Editing a helical minibinder against a HicB family antitoxin

The binder covers a long, chemically varied surface of a HicB family antitoxin from Pyramidobacter. At one end, a glycine-rich loop, a strand and a helix present acidic side chains and exposed backbone. The middle is a small hydrophobic patch, and the far end is a largely nonpolar helical face. The binder has 83 residues and lays two helices across this surface. All the complexes here are computer models, and the binding outcomes are predicted from them, not measured.

Target sequence, possibly one domain of the protein: MVKDIEYYMSLPYKIETEKLRPADGGGFRMFMPELGSFVVQGDGETLDDAWAMLKEVQKEIIGLWLARGQEVPEPDSIKRYSGKIALRISPDLHKKLVSQAKQNNTSLNHYISQALEAYTSVEWLVKCFNEQAPYSCSMQKYTTPNKKSPVMRQEISVEEKGPIQWQNVA

Starting binder: SEKRSRWMLRIFEQFLENLKQMIEMLEEMIEFLEKNAGDGDELLRQLLAAAKRNLAAVKQIYENLEDAKAAYQRRAERARRRR

Predicted complex (target, then binder):
Amino acid sequence: MVKDIEYYMSLPYKIETEKLRPADGGGFRMFMPELGSFVVQGDGETLDDAWAMLKEVQKEIIGLWLARGQEVPEPDSIKRYSGKIALRISPDLHKKLVSQAKQNNTSLNHYISQALEAYTSVEWLVKCFNEQAPYSCSMQKYTTPNKKSPVMRQEISVEEKGPIQWQNVA
Amino acid sequence: SEKRSRWMLRIFEQFLENLKQMIEMLEEMIEFLEKNAGDGDELLRQLLAAAKRNLAAVKQIYENLEDAKAAYQRRAERARRRR
Repeated sequence: MVKDIEYYMSLPYKIETEKLRPADGGGFRMFMPELGSFVVQGDGETLDDAWAMLKEVQKEIIGLWLARGQEVPEPDSIKRYSGKIALRISPDLHKKLVSQAKQNNTSLNHYISQALEAYTSVEWLVKCFNEQAPYSCSMQKYTTPNKKSPVMRQEISVEEKGPIQWQNVA
Repeated sequence: SEKRSRWMLRIFEQFLENLKQMIEMLEEMIEFLEKNAGDGDELLRQLLAAAKRNLAAVKQIYENLEDAKAAYQRRAERARRRR
């Protein structure tokens, strides 16, 4: 099946609308979060103007992505994911997971789901790196010259610096 | 409106700068982990693999936002010429 520009322009992407404050110039912004809330967006004085710009931007951006062979996300509404997976793990890991779920007063499936969600987020990665790097380096707590610095820890404290929410970029 | 266009261009610029800082942080994290993650440290190996995947994703978002900014600027320029 050939997925060209007409295919993607016909897909039922979610469309969201935001009324802009007068301080931000007023009017309306419309966007397709599944293609990127700030990537495929349009604005205008009216909803009709914002819609027209949105559709033109959608076509331009997807056209560019297709021309360079980049994958184009499809809307979630046409995807089917049961949430069921077949997983094989070692008996030792299975025992550990059962024990951990019990200690946390939760079901095994819920515990595994939480662990997978934490592992797959950039926020989890940064948090884990901060915890591991200090342990690895702070066996000598006074900052050895070759492993870490207070400046690096500040720079990777993403929540303290960035206004960005990861959900806004995806 | 020119006010709305300026506001949106500031948001693009701030967002791109934040992503650039994130890319630099992830690149430093990867360099650190490559130097210090031995074959016997499975946690650090897992962190390295995850950092590389996240770096690739953040770079793709950066490129997509550059495309969006360029498209937005072309539209803002067309609107100005009509005035």

Each variant is made from the best design so far, initially the starting binder, and compared with it.

1. F32M and R74N change binder Phe32, which rests on target Phe129, and binder Arg74, which forms a salt bridge with target Glu60. The predicted call is no real effect on binding, and the starting design stays. Neither new side chain keeps a regular contact, and the binder repositions. Both original contacts look dispensable, perhaps because neighbouring binder residues reach the same partners.

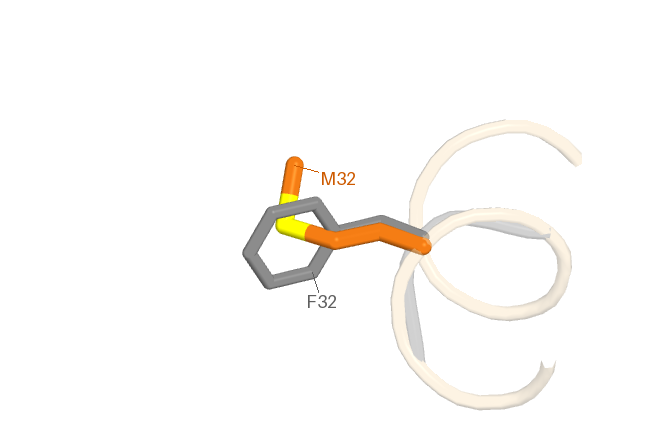
F32M, with the old binder overlaid on the new pose and no target residue near enough to draw; in close-ups the old side chain is gray, the new one orange and target residues blue. In every panel, a dashed line is a polar contact in that particular model; the description keeps to bonds found in a majority of the models.

2. L33M and A71Y replace binder Leu33, also against target Phe129, and Ala71, which only grazes target Glu60 and Ile61. Compared with the best design so far, this variant shows essentially no change in predicted affinity and is set aside. Tyr71 lies along target Glu56, Val57 and Glu60, hydrogen bonding to Glu56, while Met33 lets go. The binder shifts and loses contacts elsewhere, which may cancel what the tyrosine adds.

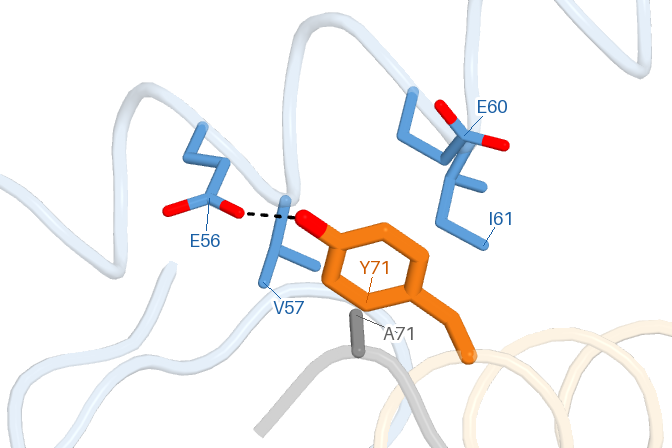
A71Y beside target Glu56, Val57, Glu60 and Ile61.

3. R4E and M29F come next. Binder Arg4 forms salt bridges with target Asp43 and Glu45 and hydrogen bonds to the backbone of Gly25 and Gly26; binder Met29 leans on target Phe129. On this prediction, the pair would make binding much weaker, and it is rejected. The model cannot place the variant reliably, so there are no new contacts to read. A carboxylate facing the target's acids is the likely trouble, though Phe29 may contribute.

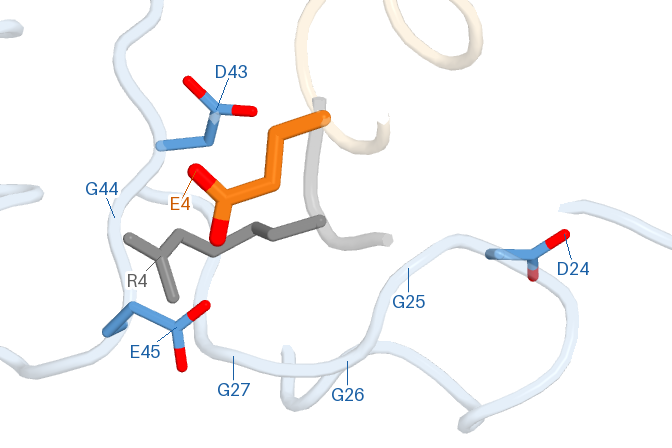
R4E with target Asp24 to Gly27 and Asp43 to Glu45.

4. R4H and A51L alter the same arginine and binder Ala51, which just brushes target Leu125. The predicted call is reduced binding, so neither is kept. Again the placement is uncertain. Histidine is shorter than arginine and mostly neutral, so it probably cannot bridge the loop and the acids. Both losses involving position 4 point to the arginine, although neither variant isolates it.

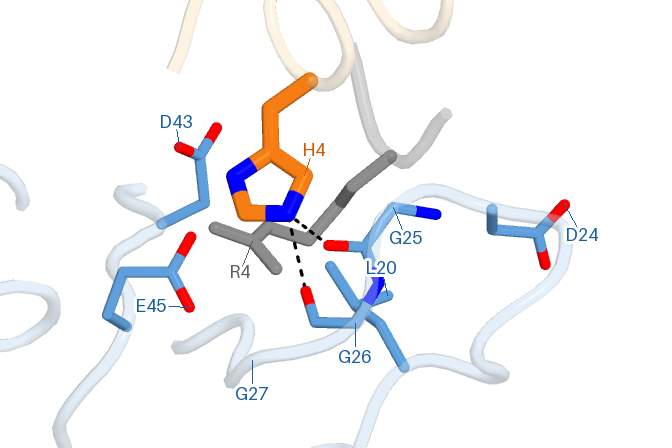
R4H with target Leu20, Asp24 to Gly27, Asp43 and Glu45.

5. E63Q and A76V change binder Glu63 and Ala76, neither of which holds a consistent contact with the target. Relative to the best design so far, the variant shows a predicted gain in affinity, and both edits go forward. The binder settles differently, with Gln63 skimming target Arg68 and Val76 still making no regular contact. Removing a negative charge might suit this acidic surface, but the contacts do not explain the gain.

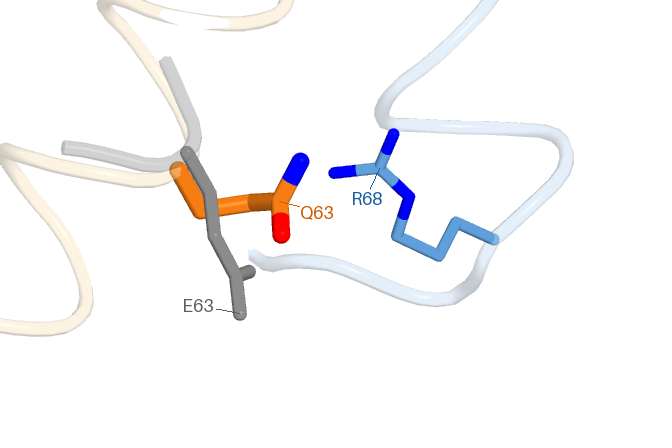
E63Q beside target Arg68.

6. F12Y adds a hydroxyl to binder Phe12, which now lies only loosely against target Phe38 and Gln41. On this prediction, it would make binding stronger, and it is kept. Tyr12 sits against Phe38 and hydrogen bonds to its backbone and to Gln41. The binder adjusts, and its Ser1 reaches the backbone of target Gly25. This lone edit earns the credit, probably because the ring suits the hydrophobic patch while the hydroxyl satisfies the polar groups at its edge.

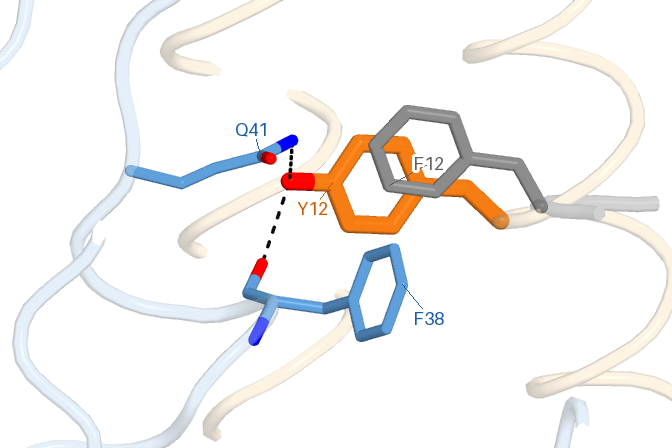
F12Y with target Phe38 and Gln41.

7. I61E and A79R replace binder Ile61, which touches target Trp166 and Ala170, and Ala79, which has no regular partner. The predicted call is enhanced binding, and both are carried forward. In the shifted complex, Glu61 gives up those contacts and only grazes target Val39, while Arg79 forms a salt bridge with target Asp43 and a hydrogen bond to its backbone. Another cation at the acidic end is the more obvious explanation, but the edits are not tested separately.

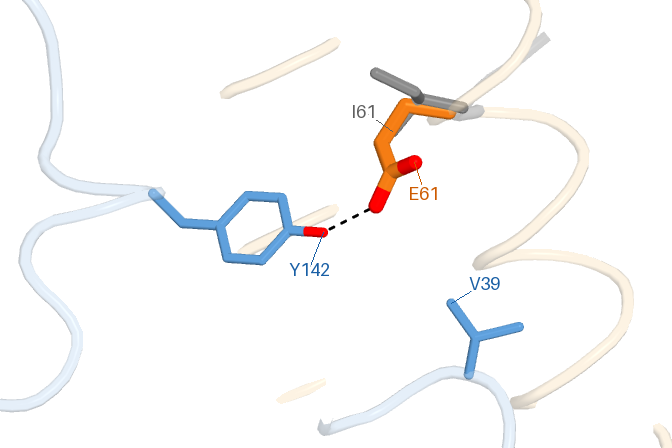
I61E with target Val39 and Tyr142, the old binder overlaid on the new pose.

8. Q21G and F32L change binder Gln21 and Phe32, neither of which engages the target consistently at this stage. Against the best design so far, predicted affinity is about unchanged, and the edits are not adopted. The binder moves, but neither replacement finds a partner. Glycine usually costs a helix some stability, yet no net penalty shows here.

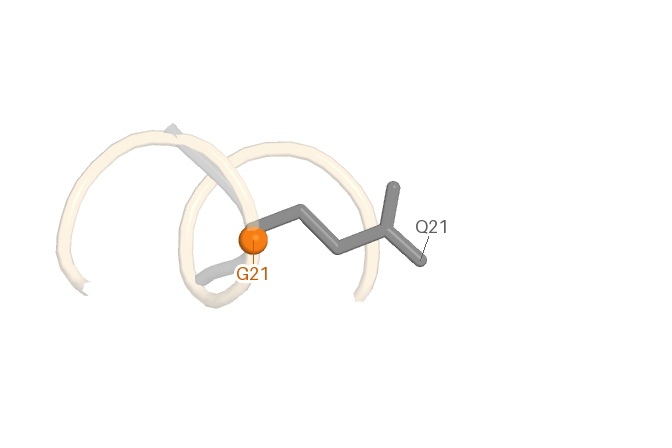
Q21G, the old binder overlaid on the new pose, with no target residue near enough to draw.

9. L26F enlarges binder Leu26, which has no lasting contact with the target. On this prediction, binding would be much the same, so the leucine stays. Phe26 also finds no firm partner as the binder shifts. Extra hydrophobic bulk seems to offer little where it does not meet the target.

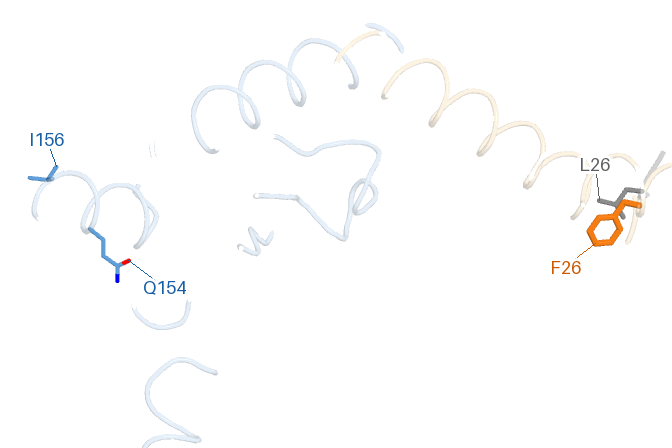
L26F near target Gln154 and Ile156.

10. F15L and A68Y change binder Phe15, against target Phe38 and Tyr142, and Ala68, against target Val39. The predicted call is sharply reduced binding, and the variant is dropped. Leu15 loses its hold, while Tyr68 contacts target Val39 and Ile61 and hydrogen bonds to Trp65. The binder is displaced, and its Gln60 and Gln63 part from target Gln70 and Arg68, respectively. Despite its new contacts, the tyrosine may be wedging a close fit apart, though losing the Phe15 ring could matter as much.

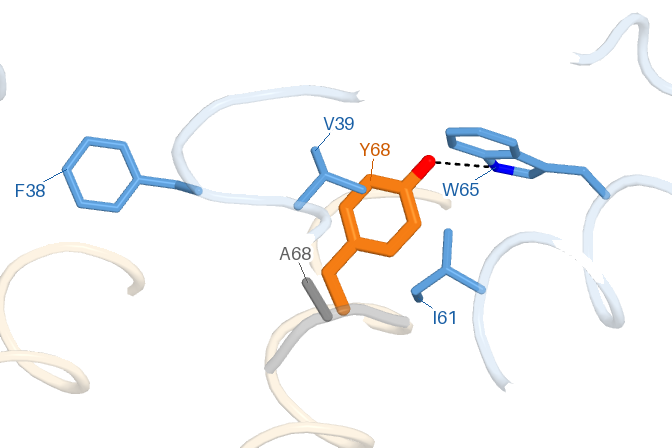
A68Y among target Phe38, Val39, Ile61 and Trp65.

11. A71K and Y72M replace binder Ala71, at the edge of target Glu60, and Tyr72, which hydrogen bonds to target Asp43 and lies on Met53. Compared with the best design so far, the variant shows a large loss of predicted affinity and is discarded. No dependable arrangement emerges. Position 71 has already accepted a bulky residue, so I suspect Y72M, which removes both ring and hydroxyl, but the lysine is not cleared.

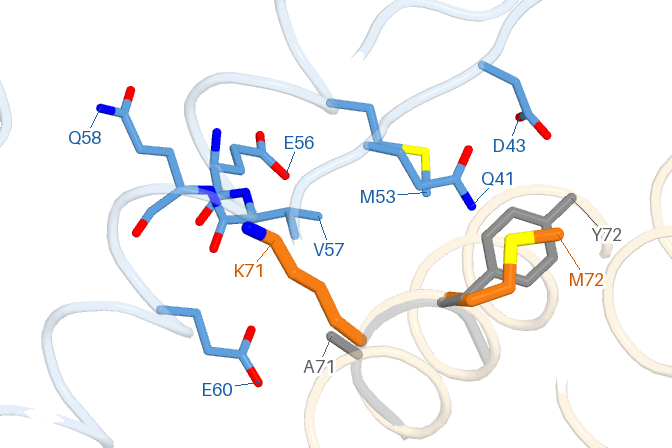
Y72M and A71K overlaid on the earlier design's pose, with target Gln41, Asp43, Met53, Glu56, Val57 and Glu60.

12. Q21R and R75E alter binder Gln21, still without a partner, and Arg75, which crosses target Met53 and Val57 and forms salt bridges with Glu56 and Glu60. On this prediction, binding would be far weaker, and neither edit is kept. The model gives no trustworthy placement. The charge reversal is the likelier cause, since it would turn attraction to the target's glutamates into repulsion.

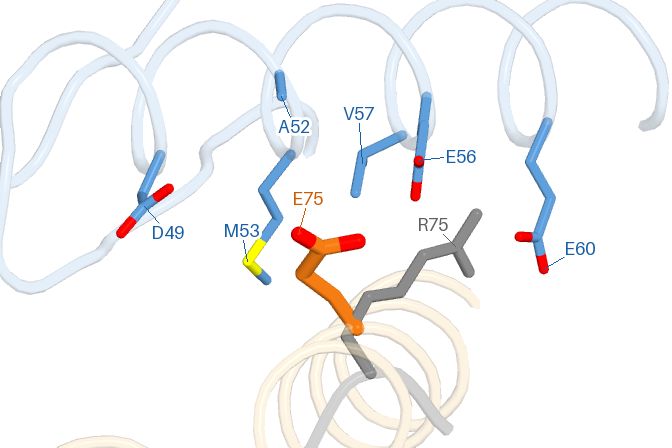
R75E overlaid on the earlier design's pose, with target Met53, Glu56, Val57 and Glu60.

13. W7N and M8I change binder Trp7, which touches target Leu20 and hydrogen bonds to Asp24, and Met8, against target Phe38 and Gln41. The predicted call is little or no effect, and the variant is passed over. Asn7 bonds to the backbone of target Asp24, Ile8 meets target Asp43, and binder Lys3 gains a hydrogen bond to the same loop as Asn7. These exchanges may balance out, suggesting that tryptophan is not essential here.

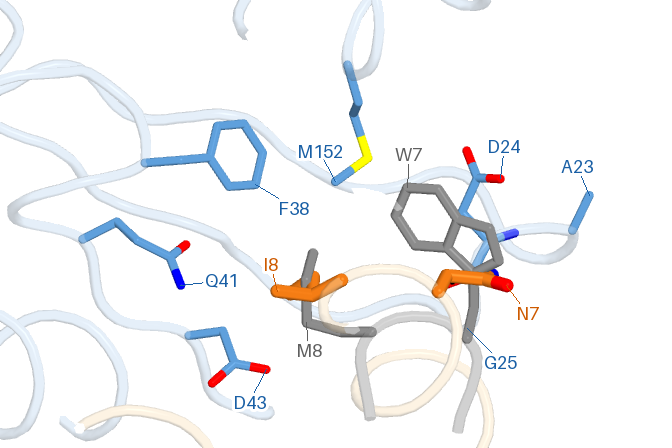
M8I and W7N with target Ala23 to Gly25, Phe38, Gln41 and Asp43.

14. W7Y and A68G change that same tryptophan and binder Ala68, still against target Val39. Relative to the best design so far, the variant shows a gain in predicted affinity, and both edits are carried forward. Tyr7 rests on target Asp24, and Gly68 lightly meets target Phe38, Val39 and Ile61. As the binder reseats, its Met8 moves to target Leu20 and Arg29, and its Met29 reaches target Leu125. Glycine may let the helix fit more comfortably, consistent with the loss when position 68 is tyrosine, but either edit could be responsible.

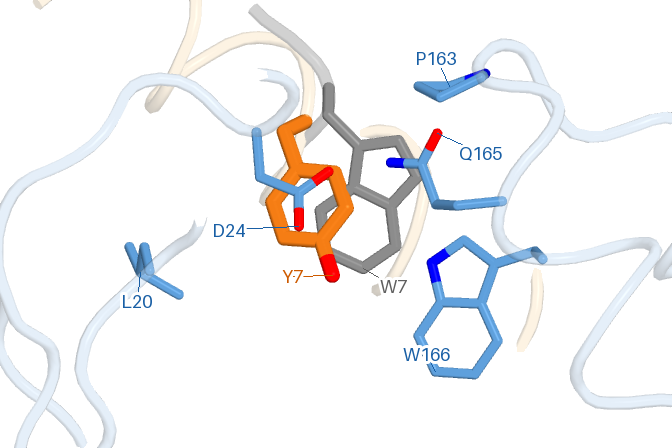
W7Y with target Leu20, Asp24, Pro163, Gln165 and Trp166.

15. L33H and R53I replace binder Leu33, on target Phe129, and Arg53, which skims target Tyr119. On this prediction, binding would be about the same, and the edits are left behind. His33 only brushes target Tyr142, and Ile53 has no regular contact. Binder Met22 gains target Val122 while other nearby packing is lost, so this end seems able to trade contacts at little cost.

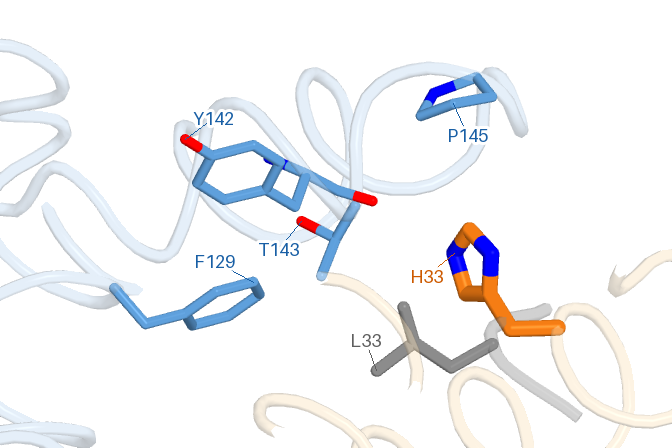
L33H with target Phe129, Tyr142, Thr143 and Pro145.

16. L33M, now on its own, changes the binder leucine that meets target Phe129. The predicted call is no appreciable effect, and Leu33 remains. Met33 disengages, the binder shifts, and its Met29 and Phe32 also leave Phe129. Packing around that target ring apparently contributes little.

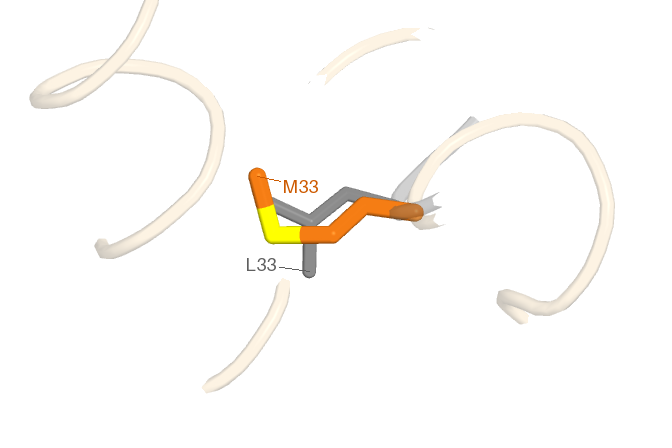
L33M, the old binder overlaid on the new pose, with no target residue near enough to draw.

17. E28I and D67H change binder Glu28, which has no regular partner, and Asp67, which touches target Leu64, hydrogen bonds to Trp65 and forms a salt bridge with Arg68. Compared with the best design so far, the variant shows a predicted loss of affinity and is rejected. Ile28 stays unengaged, and His67 keeps only Leu64. Contacts with target Phe129 also go, but the previous variant tolerates that, so the missing carboxylate is the better suspect.

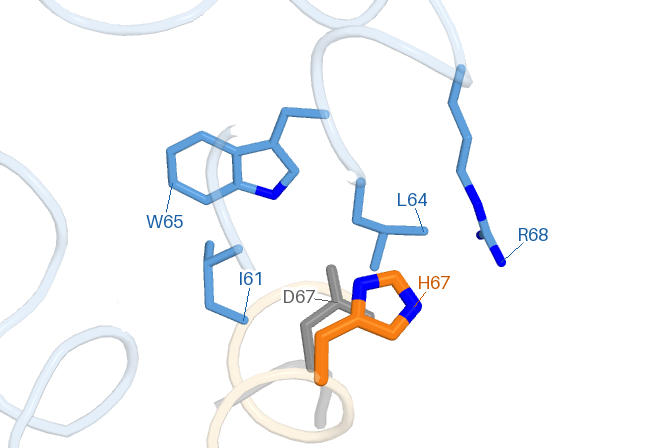
D67H with target Ile61, Leu64, Trp65 and Arg68.

18. M25K and R53E replace binder Met25, against target Val126, and Arg53, at the fringe of target Tyr119. On this prediction, the pair would leave binding essentially unchanged, and it is not kept. Lys25 grazes target Tyr142, Glu53 makes no consistent contact, and binder Phe15 picks up target Trp166. Both edited sites seem peripheral enough to accept a change of charge.

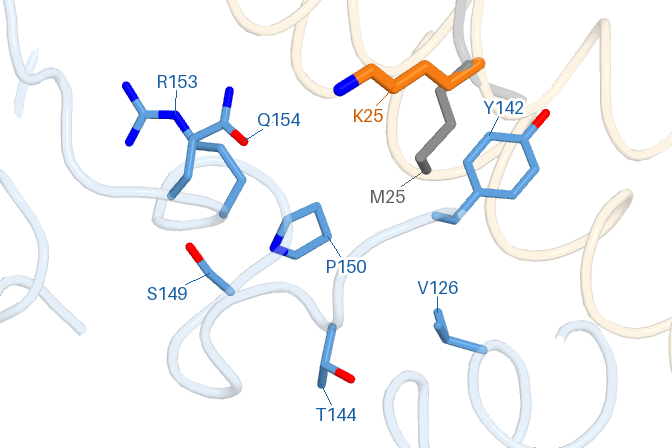
M25K with target Val126, Tyr142, Arg153 and Gln154.

The best design overall is variant 14, carrying W7Y, F12Y, I61E, E63Q, A68G, A76V and A79R. It is predicted to bind far better than the starting design, and its interface is modelled with confidence.

Final binder: SEKRSRYMLRIYEQFLENLKQMIEMLEEMIEFLEKNAGDGDELLRQLLAAAKRNLAAVKQEYQNLEDGKAAYQRRVERRRRRR

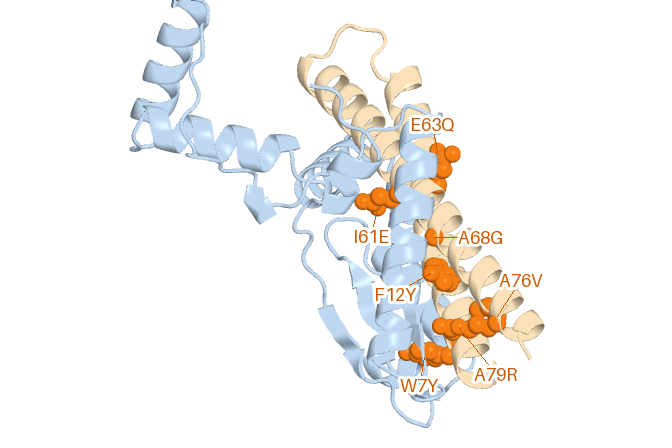
The whole final complex, with the target pale blue, the binder pale orange and the side chains that differ from the start as orange spheres.

The predictions favor a binder that meets the target's acidic end with arginines: position 4 for Asp43, Glu45 and the glycine-rich loop, position 75 for Glu56 and Glu60, and probably position 79 for Asp43. They favor tyrosine at binder position 72, between target Asp43 and Met53, and at position 12, where ring and hydroxyl serve target Phe38 and Gln41. Nearby, they favor keeping binder Phe15, a very small residue at 68 facing target Val39, and aspartate at 67 for target Trp65 and Arg68. Of these preferences, only Tyr12 rests on an isolated edit.

The models tolerate varied side chains at binder positions 7, 25, 32, 33 and 53, so packing around target Phe129 looks like a low priority. What they suggest avoiding is an acid at binder position 4 or 75, bulk at 68, and any edit that strips the polar contacts from 4, 67 or 72.